# A nanobody on the laminin G-like domain of mouse perlecan

The nanobody covers a face of β-strands, along with the loops that border it, on a laminin G-like domain of mouse basement membrane-specific heparan sulfate proteoglycan core protein (perlecan). This surface mixes hydrophobic side chains with acidic and basic ones. All structures here are computed, and their effects on binding are estimates that no experiment has checked.

Target sequence: QYGAYFYDNGFLGLPGNSFSRSLPEVPETIEFEVRTSTADGLLLWQGVVREASRSKDFISLGLQDGHLVFSYQLGSGEARLVSGDPINDGEWHRITALREGQRGSIQVDGEDLVTGRSPGPNVAVNTKDIIYIGGAPDVATLTRGKFSSGITGCIKNLVLHTARPGAPPPQPLDLQHRAQAGANTRPC

Starting nanobody (VHH, 122 residues): QVQLQESGGGLVQAGGSLRLSCAKSGRGYIILGVGWFRQAPGKEREFVAAINWTDGTTNYADSVKGRFTILRDKGMNTAYLQMNSLEPEDTAVYYCAARTRFDDDPRAMDFWGQGTQVTVSS

Predicted complex (target, then binder):
């Protein structure tokens, strides 16, 4: 199953190594299709939750006022890339987000390329935490208030890819087989 | 991976025009730049034109400035090379190339097409 419908703060948790990552500055791509009417909600999050941790590192995709927001924190400041148009119109949209060290980019439906850069010297995201999709058990705590809920809607054909030499081609994940945690989902 | 397929090559008289197309396919990438390169028999592959996908900035080899125009489809699936005022010296295999990595060099490319032959007769 390559698609999941999320409701009532539903989520899937993927193993932290599902997004293969070992060295900084190797291009990392997140791609999926989404259909939702949610205006504000988390789509994807990987990052540190622990209060005692000094790490601030995270990678995030979400909706704010219906716009796609790609954010990441590498320890020296946050990058924030925002789509030109809202995408919460109940139609399918293809989302692609790329990060190469501090530089990032997003596209919606193969259009509207937006690029950006995180500040400071840090170039690596240092986390093996669970990758949450569609929401999380406690979104507000997980994201330190950046989001208060997940989405209601479908996510399908999720690709997590690191373009290392010898890497296999990007392919959609089988969410049903890969998920190690979840609640309030059904196939879509 | 990213796959690039050129089309539009062929035989044309000197002074004529051709438009080359480069269709792009694949998943899990963002195209950050596209370029055209060419290689005549017995010669090194040389840069022709490039376009930055973010801001539309173009770069051209001196030998084609004013005659060739690199164009992009806003849908990001196709790039074009409009070639006007063609000369016999433009005869070569033309390659489309794409960059999916950030790089300050507009000619840096990491995926290449198979090439299309352009022959300019006198």
């Amino acid at each position: 199953q390559y698609g999941a419908y999320f409701y009532d703060n539903g989520f899937l948790g993927l193993p932290g190594n599902s997004f293969s990552r070992s060295l900084p500055e190797v291009p990392e791509t997140i791609e999926f299709e989404v259909r939702t009417s949610t205006a504000d909600g988390l789509l994807l999050w990987q990052g540190v939750v622990r209060e005692a941790s000094r790490s601030k590192d995270f990678i995030s995709l979400g909706l704010q006022d219906g716009h796609l927001v790609f954010s990441y924190q590498l320890g020296s400041g946050e990058a924030r890339l925002v789509s030109g148009d809202p995408i919460n119109d109940g139609e399918w949209h293809r989302i692609t987000a790329l990060r190469e060290g501090q530089r990032g980019s997003i596209q919606v439906d193969g259009e509207d390329l937006v690029t950006g850069r995180s500040p400071g010297p840090n170039v690596a995201v240092n986390t093996k935490d669970i990758i949450y999709i569609g929401g999380a058990p406690d979104v507000a705590t997980l994201t330190r208030g950046k989001f208060s809920s997940g989405i209601t809607g479908c996510i399908k054909n999720l690709v997590l890819h690191t373009a290392r030499p010898g890497a296999p081609p990007p392919q959609p994940l089988d969410l049903q087989h890969r998920a190690q945690a979840g609640a309030n989902t059904r196939p879509c | 991976q990213v796959q690039l397929q050129e089309s539009g090559g062929g035989l044309v008289q000197a002074g004529g025009s051709l438009r080359l197309s480069c269709a792009k396919s694949g998943r899990g990438y963002i195209i950050l730049g596209v370029g055209w390169f060419r290689q005549a028999p017995g010669k090194e592959r040389e840069f022709v034109a490039a376009i930055n996908w973010t801001d539309g900035t173009t770069n051209y080899a001196d030998s084609v400035k004013g005659r060739f125009t690199i164009l992009r489809d806003k849908g990001m699936n196709t790039a074009y090379l409009q070639m006007n005022s063609l000369e016999p010296e433009d005869t070569a295999v033309y390659y489309c190339a794409a960059r999916t990595r950030f790089d300050d060099d507009p000619r840096a490319m990491d995926f290449w097409g198979q090439g299309t032959q352009v022959t300019v007769s006198s």

Numbering runs sequentially along each chain and follows no antibody scheme. At the start, the binder's CDR1 crosses the strands, with Ile30 against target residues that include Leu98 and Ile106. CDR2 lies by target Leu113 and Thr115, and CDR3 by target Glu100 and Arg103. Each variant is built on, and compared with, the parent sequence, meaning the best design up to that point.

## The CDR loops across the strand face

The pair p.Gly33Ala/p.Thr54Ser is likely an improvement. Binder position 33, in CDR1, has no consistent contact with the target as either glycine or alanine. In CDR2, Thr54 rests on target Thr115, whereas the smaller Ser54 rests on target Leu113. Alanine may steady its loop, or serine may fit more easily, but the two effects cannot be separated. Both substitutions enter the parent sequence.

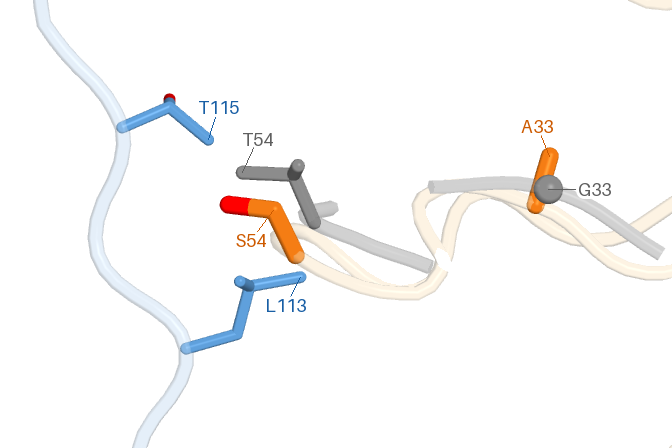
Close-up of p.Gly33Ala/p.Thr54Ser with target Leu113 and Thr115, showing old side chains in gray, new ones in orange and target residues in blue. These views use one predicted model apiece and draw its polar contacts as dashes; the text counts only contacts that most of the models share.

With the parent sequence as the baseline, p.Phe102Glu sharply lowers predicted affinity. In CDR3, Phe102 lies against target Leu98, Glu100, Arg103 and Gly104, and forms a backbone hydrogen bond with Glu100. With glutamate there, the binder has no reliably modeled position. The substitution removes a flat hydrophobic ring and brings a negative charge toward target Glu100, and either could be costly. Phe102 stays.

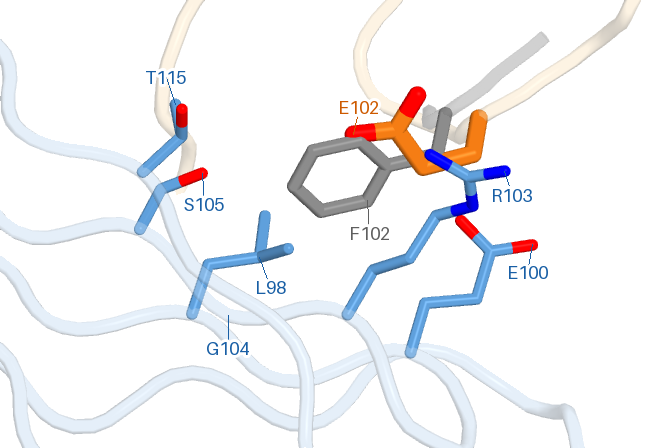
Close-up of p.Phe102Glu with target Leu98, Glu100, Arg103, Gly104, Ser105 and Thr115.

For p.Arg101Val, the model expects binding to fall. Arg101, also in CDR3, leans on target Pro27 and Glu100 and makes a salt bridge with the latter. Valine keeps only the Pro27 contact, and binder Arg27 also loses its packing against target Glu31. A short, neutral side chain cannot pair with the carboxylate of Glu100, which probably explains the decline. Arginine is retained.

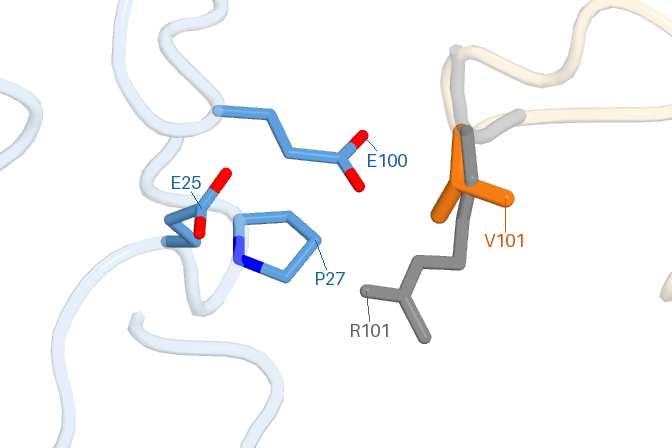
Close-up of p.Arg101Val with target Glu25, Pro27 and Glu100.

The CDR1 pair p.Gly28Arg/p.Tyr29Phe is likely a major setback. In the parent sequence, the backbone of Gly28 hydrogen-bonds to target Thr29 and Glu31, while binder Tyr29 sits against target Pro170. The variant yields no dependable arrangement of the complex, so its contacts cannot be read. Arginine adds bulk where the backbone comes close to the target and phenylalanine removes a hydroxyl, but this variant alone cannot assign the blame. The pair is dropped.

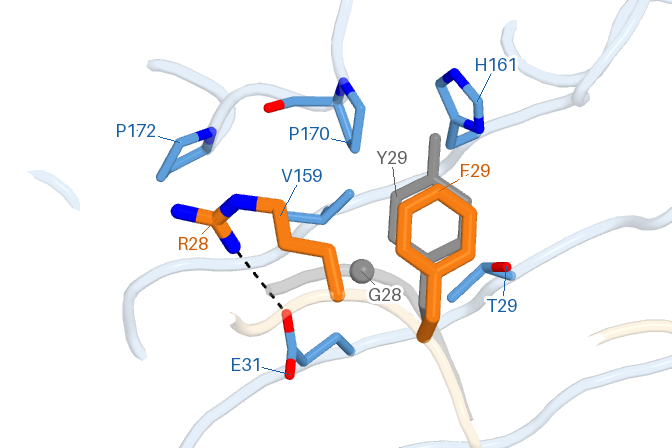
Close-up of p.Gly28Arg/p.Tyr29Phe with target Thr29, Glu31, Val159, His161, Pro170 and Pro172.

Against the parent sequence, p.Ser54Val/p.Phe102Gly greatly reduces predicted affinity. Valine puts a branched, nonpolar group where Ser54 meets target Leu113, and glycine removes the ring that covers target Leu98 through Gly104. Again, the binder cannot be placed with confidence. Losing the ring is a plausible cause, given the glutamate variant, although valine may contribute. Neither substitution is kept.

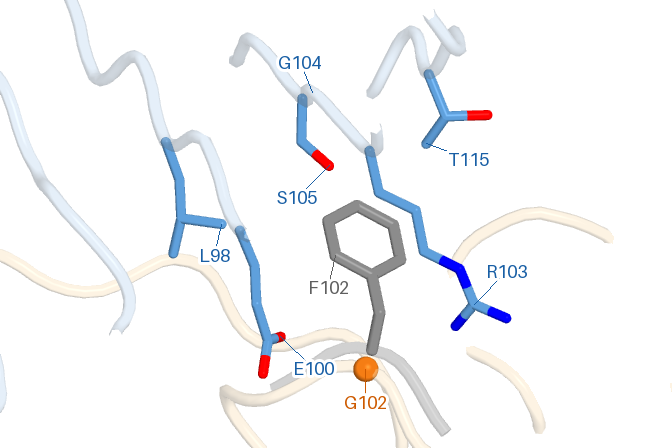
Close-up of p.Phe102Gly with target Leu98, Glu100, Arg103, Gly104, Ser105 and Thr115.

## CDR1 beside target Thr29 and Glu31

For p.Tyr29Phe alone, the model expects binding to hold. The tyrosine's contact with target Pro170 gives way to a phenylalanine that only grazes target Thr29, Glu31 and Thr96. Neither the hydroxyl nor that proline contact seems essential, which points to Arg28 as the main problem in the earlier pair. With no clear gain, Tyr29 remains.

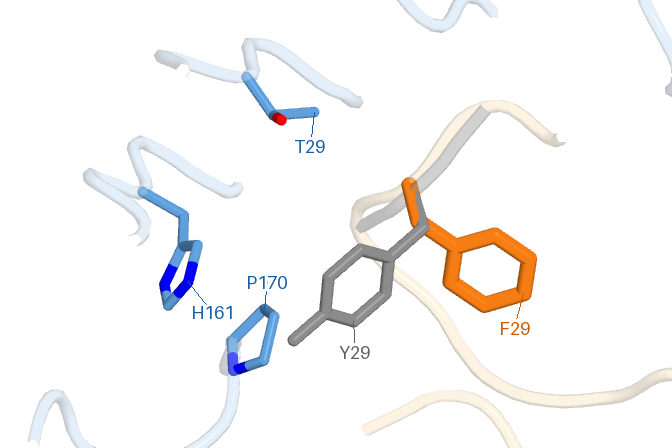
Close-up of p.Tyr29Phe with target Thr29, His161 and Pro170.

The substitution p.Gly28Trp is likely a setback. Tryptophan hydrogen-bonds to target Glu31 and lies against Glu31, Val159 and Pro170, but glycine's backbone hydrogen bonds disappear. Its binder neighbors also lose contacts: Arg27 with target Glu31, Tyr29 with Pro170, and Ile30 with Ala97. The large ring appears to win its place by displacing the rest of the loop, and it is not adopted.

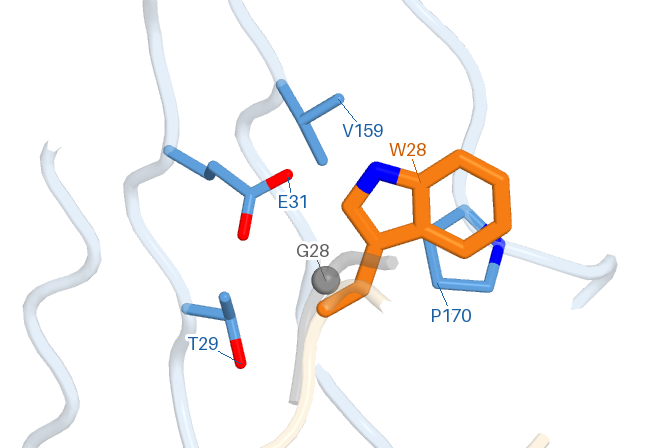
Close-up of p.Gly28Trp with target Thr29, Glu31, Val159 and Pro170.

Relative to the parent sequence, p.Gly28Leu lowers predicted affinity. Leucine preserves the backbone hydrogen bonds to target Thr29 and Glu31 and adds packing with Glu31, Val159 and Pro170. Yet binder Tyr29 again leaves Pro170, and Ile30 leaves Ala97. Keeping the hydrogen bonds is therefore not enough. A bulky side chain here probably disturbs how CDR1 seats itself, or costs the loop a shape that comes easily to glycine. Gly28 stays.

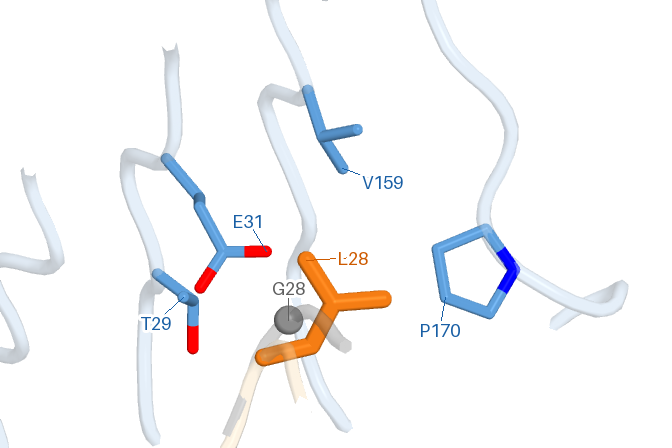
Close-up of p.Gly28Leu with target Thr29, Glu31, Val159 and Pro170.

## CDR3 beside target Glu100 and Arg103

For p.Phe102Trp, the model expects binding to fall steeply. Tryptophan keeps the backbone hydrogen bond to target Glu100 and the contact with Arg103, but gives up phenylalanine's packing against Leu98, Glu100 and Gly104. Being aromatic does not suffice, presumably because the larger ring system cannot settle into the same space. The parent sequence is unchanged.

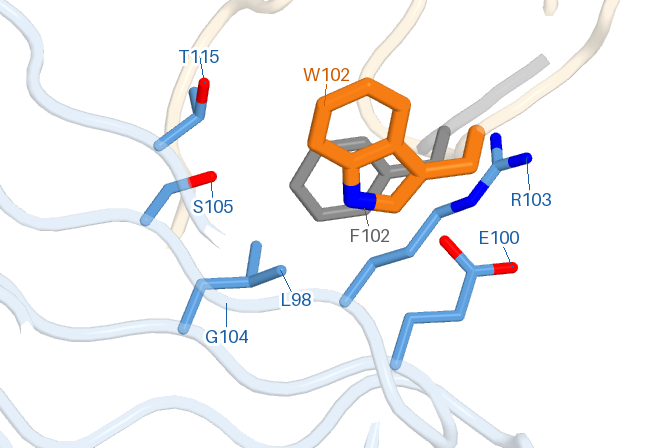
Close-up of p.Phe102Trp with target Leu98, Glu100, Arg103, Gly104, Ser105 and Thr115.

The pair p.Gly26Asp/p.Phe102Tyr is likely a large setback. CDR1 position 26 makes no lasting target contact before or after. Tyr102 keeps the backbone bond to target Glu100, lies against Glu100 and Arg103, and adds hydrogen bonds to Ser105 and the backbone of Gly104. However, it loses packing with Leu98 and Gly104, and binder Arg101 no longer packs against Glu100. The new polar bonds may be poor compensation for a snug nonpolar fit, though Asp26 could also do indirect harm. Both are discarded.

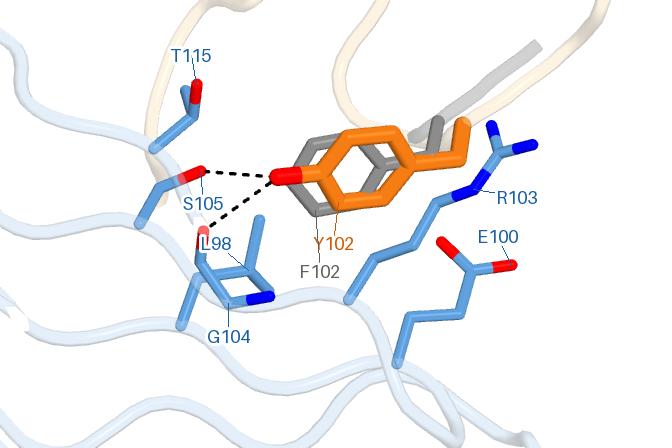
Close-up of p.Phe102Tyr with target Leu98, Glu100, Arg103, Gly104, Ser105 and Thr115.

Compared with the parent sequence, p.Asp103Glu reduces predicted affinity. This CDR3 residue only brushes target Arg103 in either form, and its charge is unchanged. The contacts do not explain the result, and the binder keeps Asp103.

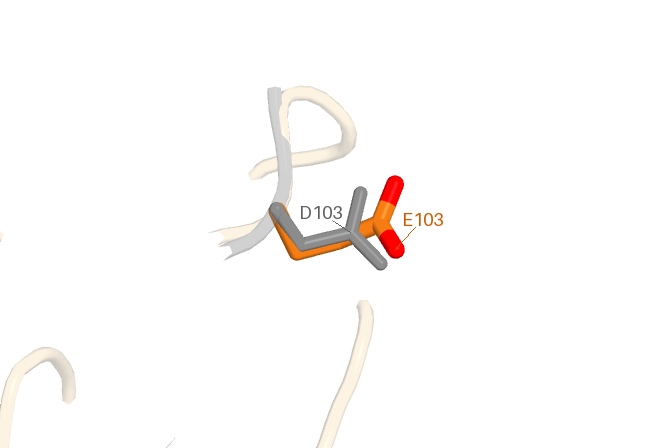
Close-up of p.Asp103Glu, with no target residue near enough to be drawn.

For p.Phe102Leu, the model expects binding to drop sharply. Where phenylalanine spans target Leu98, Glu100, Arg103 and Gly104, leucine leaves the complex without a trustworthy modeled arrangement. Hydrophobicity alone thus seems insufficient. Together, the variants at this position suggest a site that suits the size and flatness of a plain phenyl ring, so Phe102 is retained.

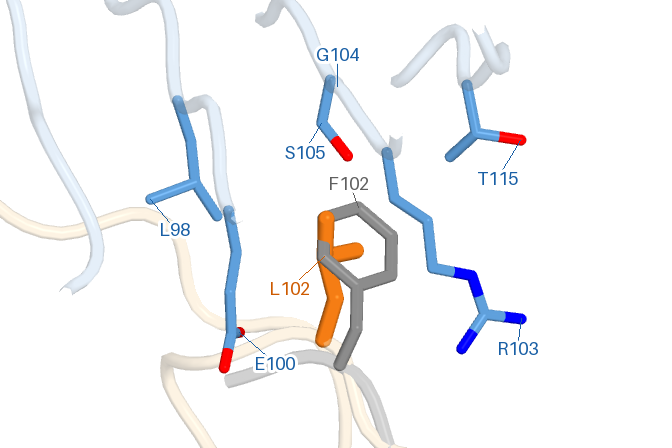
Close-up of p.Phe102Leu with target Leu98, Glu100, Arg103, Gly104, Ser105 and Thr115.

## The edge around target Asp112 and Leu113

In CDR2, p.Trp53Leu is likely an improvement. Tryptophan rests against target Leu113, whereas leucine makes only glancing contact with it. Less contact does not in itself explain a gain, although a smaller side chain might let the neighboring loops settle more comfortably. Leu53 joins the parent sequence.

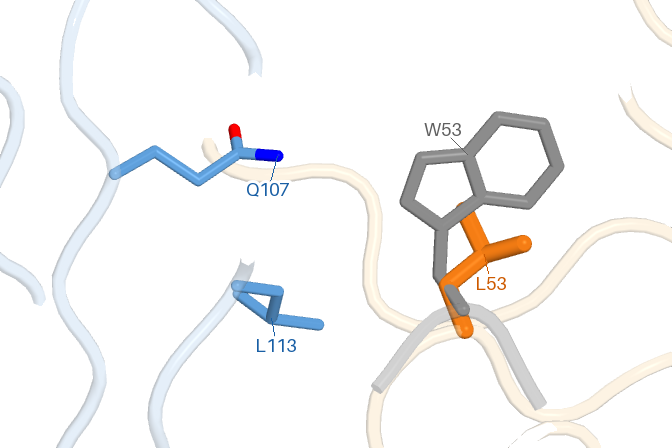
Close-up of p.Trp53Leu with target Gln107 and Leu113.

With this new parent sequence as the baseline, p.Ile31Val leaves predicted affinity about level. Both side chains at this CDR1 position merely skim target Leu113, so trimming a methyl group probably matters little. Binder Leu32 loses its contact with target Leu98, at no evident net cost. Ile31 is kept.

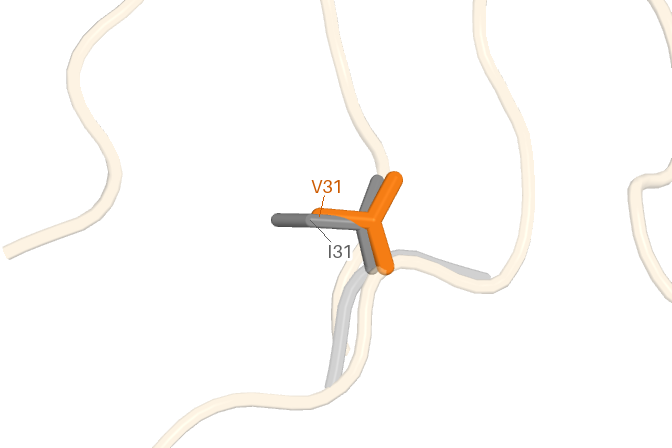
Close-up of p.Ile31Val, with no target residue near enough to be drawn.

For p.Leu32Pro, the model expects binding to fall markedly. Leu32 of CDR1 nestles against target Leu98 and Leu113, while proline scarcely reaches Leu113 and misses Leu98. A salt bridge appears between binder framework Arg72 and target Asp112, but does not make up the deficit. Because the preceding variant tolerates losing the Leu98 contact, the wider loss of packing or proline's constraint on the backbone is the more probable cause. Leu32 stays.

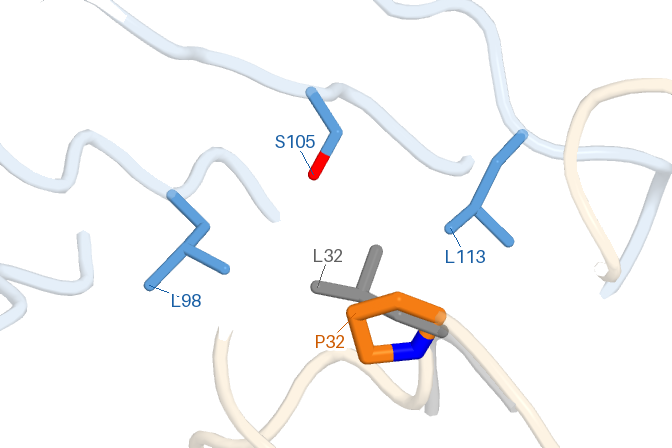
Close-up of p.Leu32Pro with target Leu98, Ser105 and Leu113.

The CDR2 substitution p.Gly56Lys is likely an improvement. Gly56 has no regular contact with the target, but lysine reaches Asp112 and forms a salt bridge. Binder Arg72 pairs with the same aspartate, while Ser54 comes away from target Leu113. Positive charge appears to suit this acidic loop residue, and here it comes with Leu32 still in place. Lys56 is carried forward.

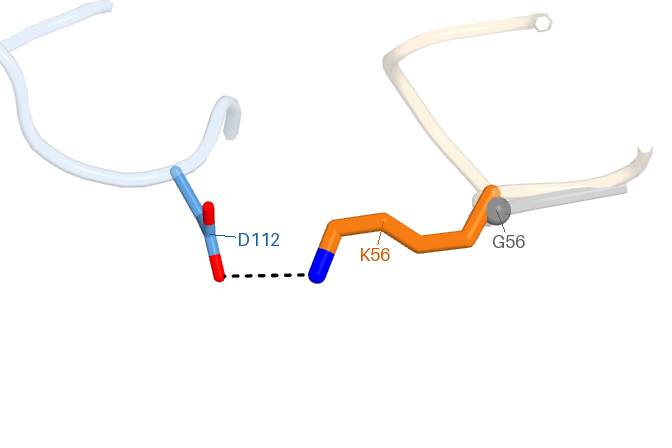
Close-up of p.Gly56Lys with target Asp112.

## The whole interface

The best design overall carries p.Gly33Ala/p.Trp53Leu/p.Thr54Ser/p.Gly56Lys. It is predicted to bind far better than the starting nanobody, and its interface is modeled with confidence.

Final sequence: QVQLQESGGGLVQAGGSLRLSCAKSGRGYIILAVGWFRQAPGKEREFVAAINLSDKTTNYADSVKGRFTILRDKGMNTAYLQMNSLEPEDTAVYYCAARTRFDDDPRAMDFWGQGTQVTVSS

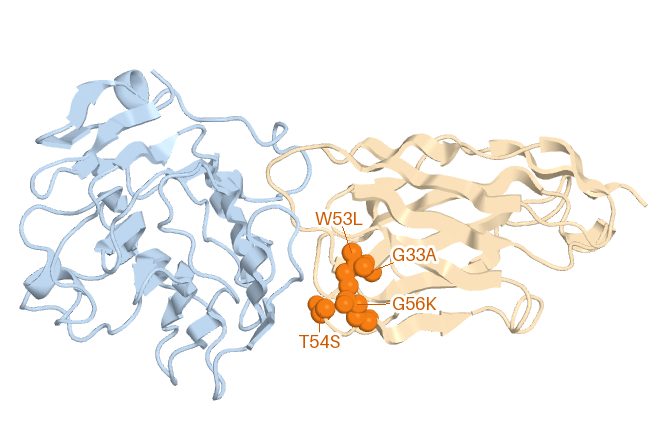
The whole final complex, with the target in pale blue, the binder in pale orange and the side chains that differ from the start as orange spheres.

The predictions favor a hydrophobic center on the target's strands. Binder Phe102 covers target Leu98, Glu100, Arg103, Gly104 and Thr115, and no variant that replaces it comes close. Leu32 also meets target Leu98. Ile30, which is never varied, spans target Thr96, Ala97, Leu98, Ser105, Ile106 and Leu113. Binder position 28 does best as glycine, with its backbone bonded to target Thr29 and Glu31, while positions 29 and 31 tolerate the conservative changes tried.

Around this center, the models favor complementary charges: binder Arg101 with target Glu100, and Lys56, joined by Arg72, with target Asp112. The final model also pairs binder Asp104 with target Arg103, and binder Arg27 with target Glu31 despite the nearby positive charge of target Arg94, though neither binder position is tested. In CDR2, leucine is preferred to tryptophan at 53, and Ser54, introduced together with Ala33, hydrogen-bonds to target Thr115. The predictions argue against bulk at binder position 28, proline at 32, valine in place of Arg101, lengthening Asp103 to glutamate, and giving up the phenylalanine at 102.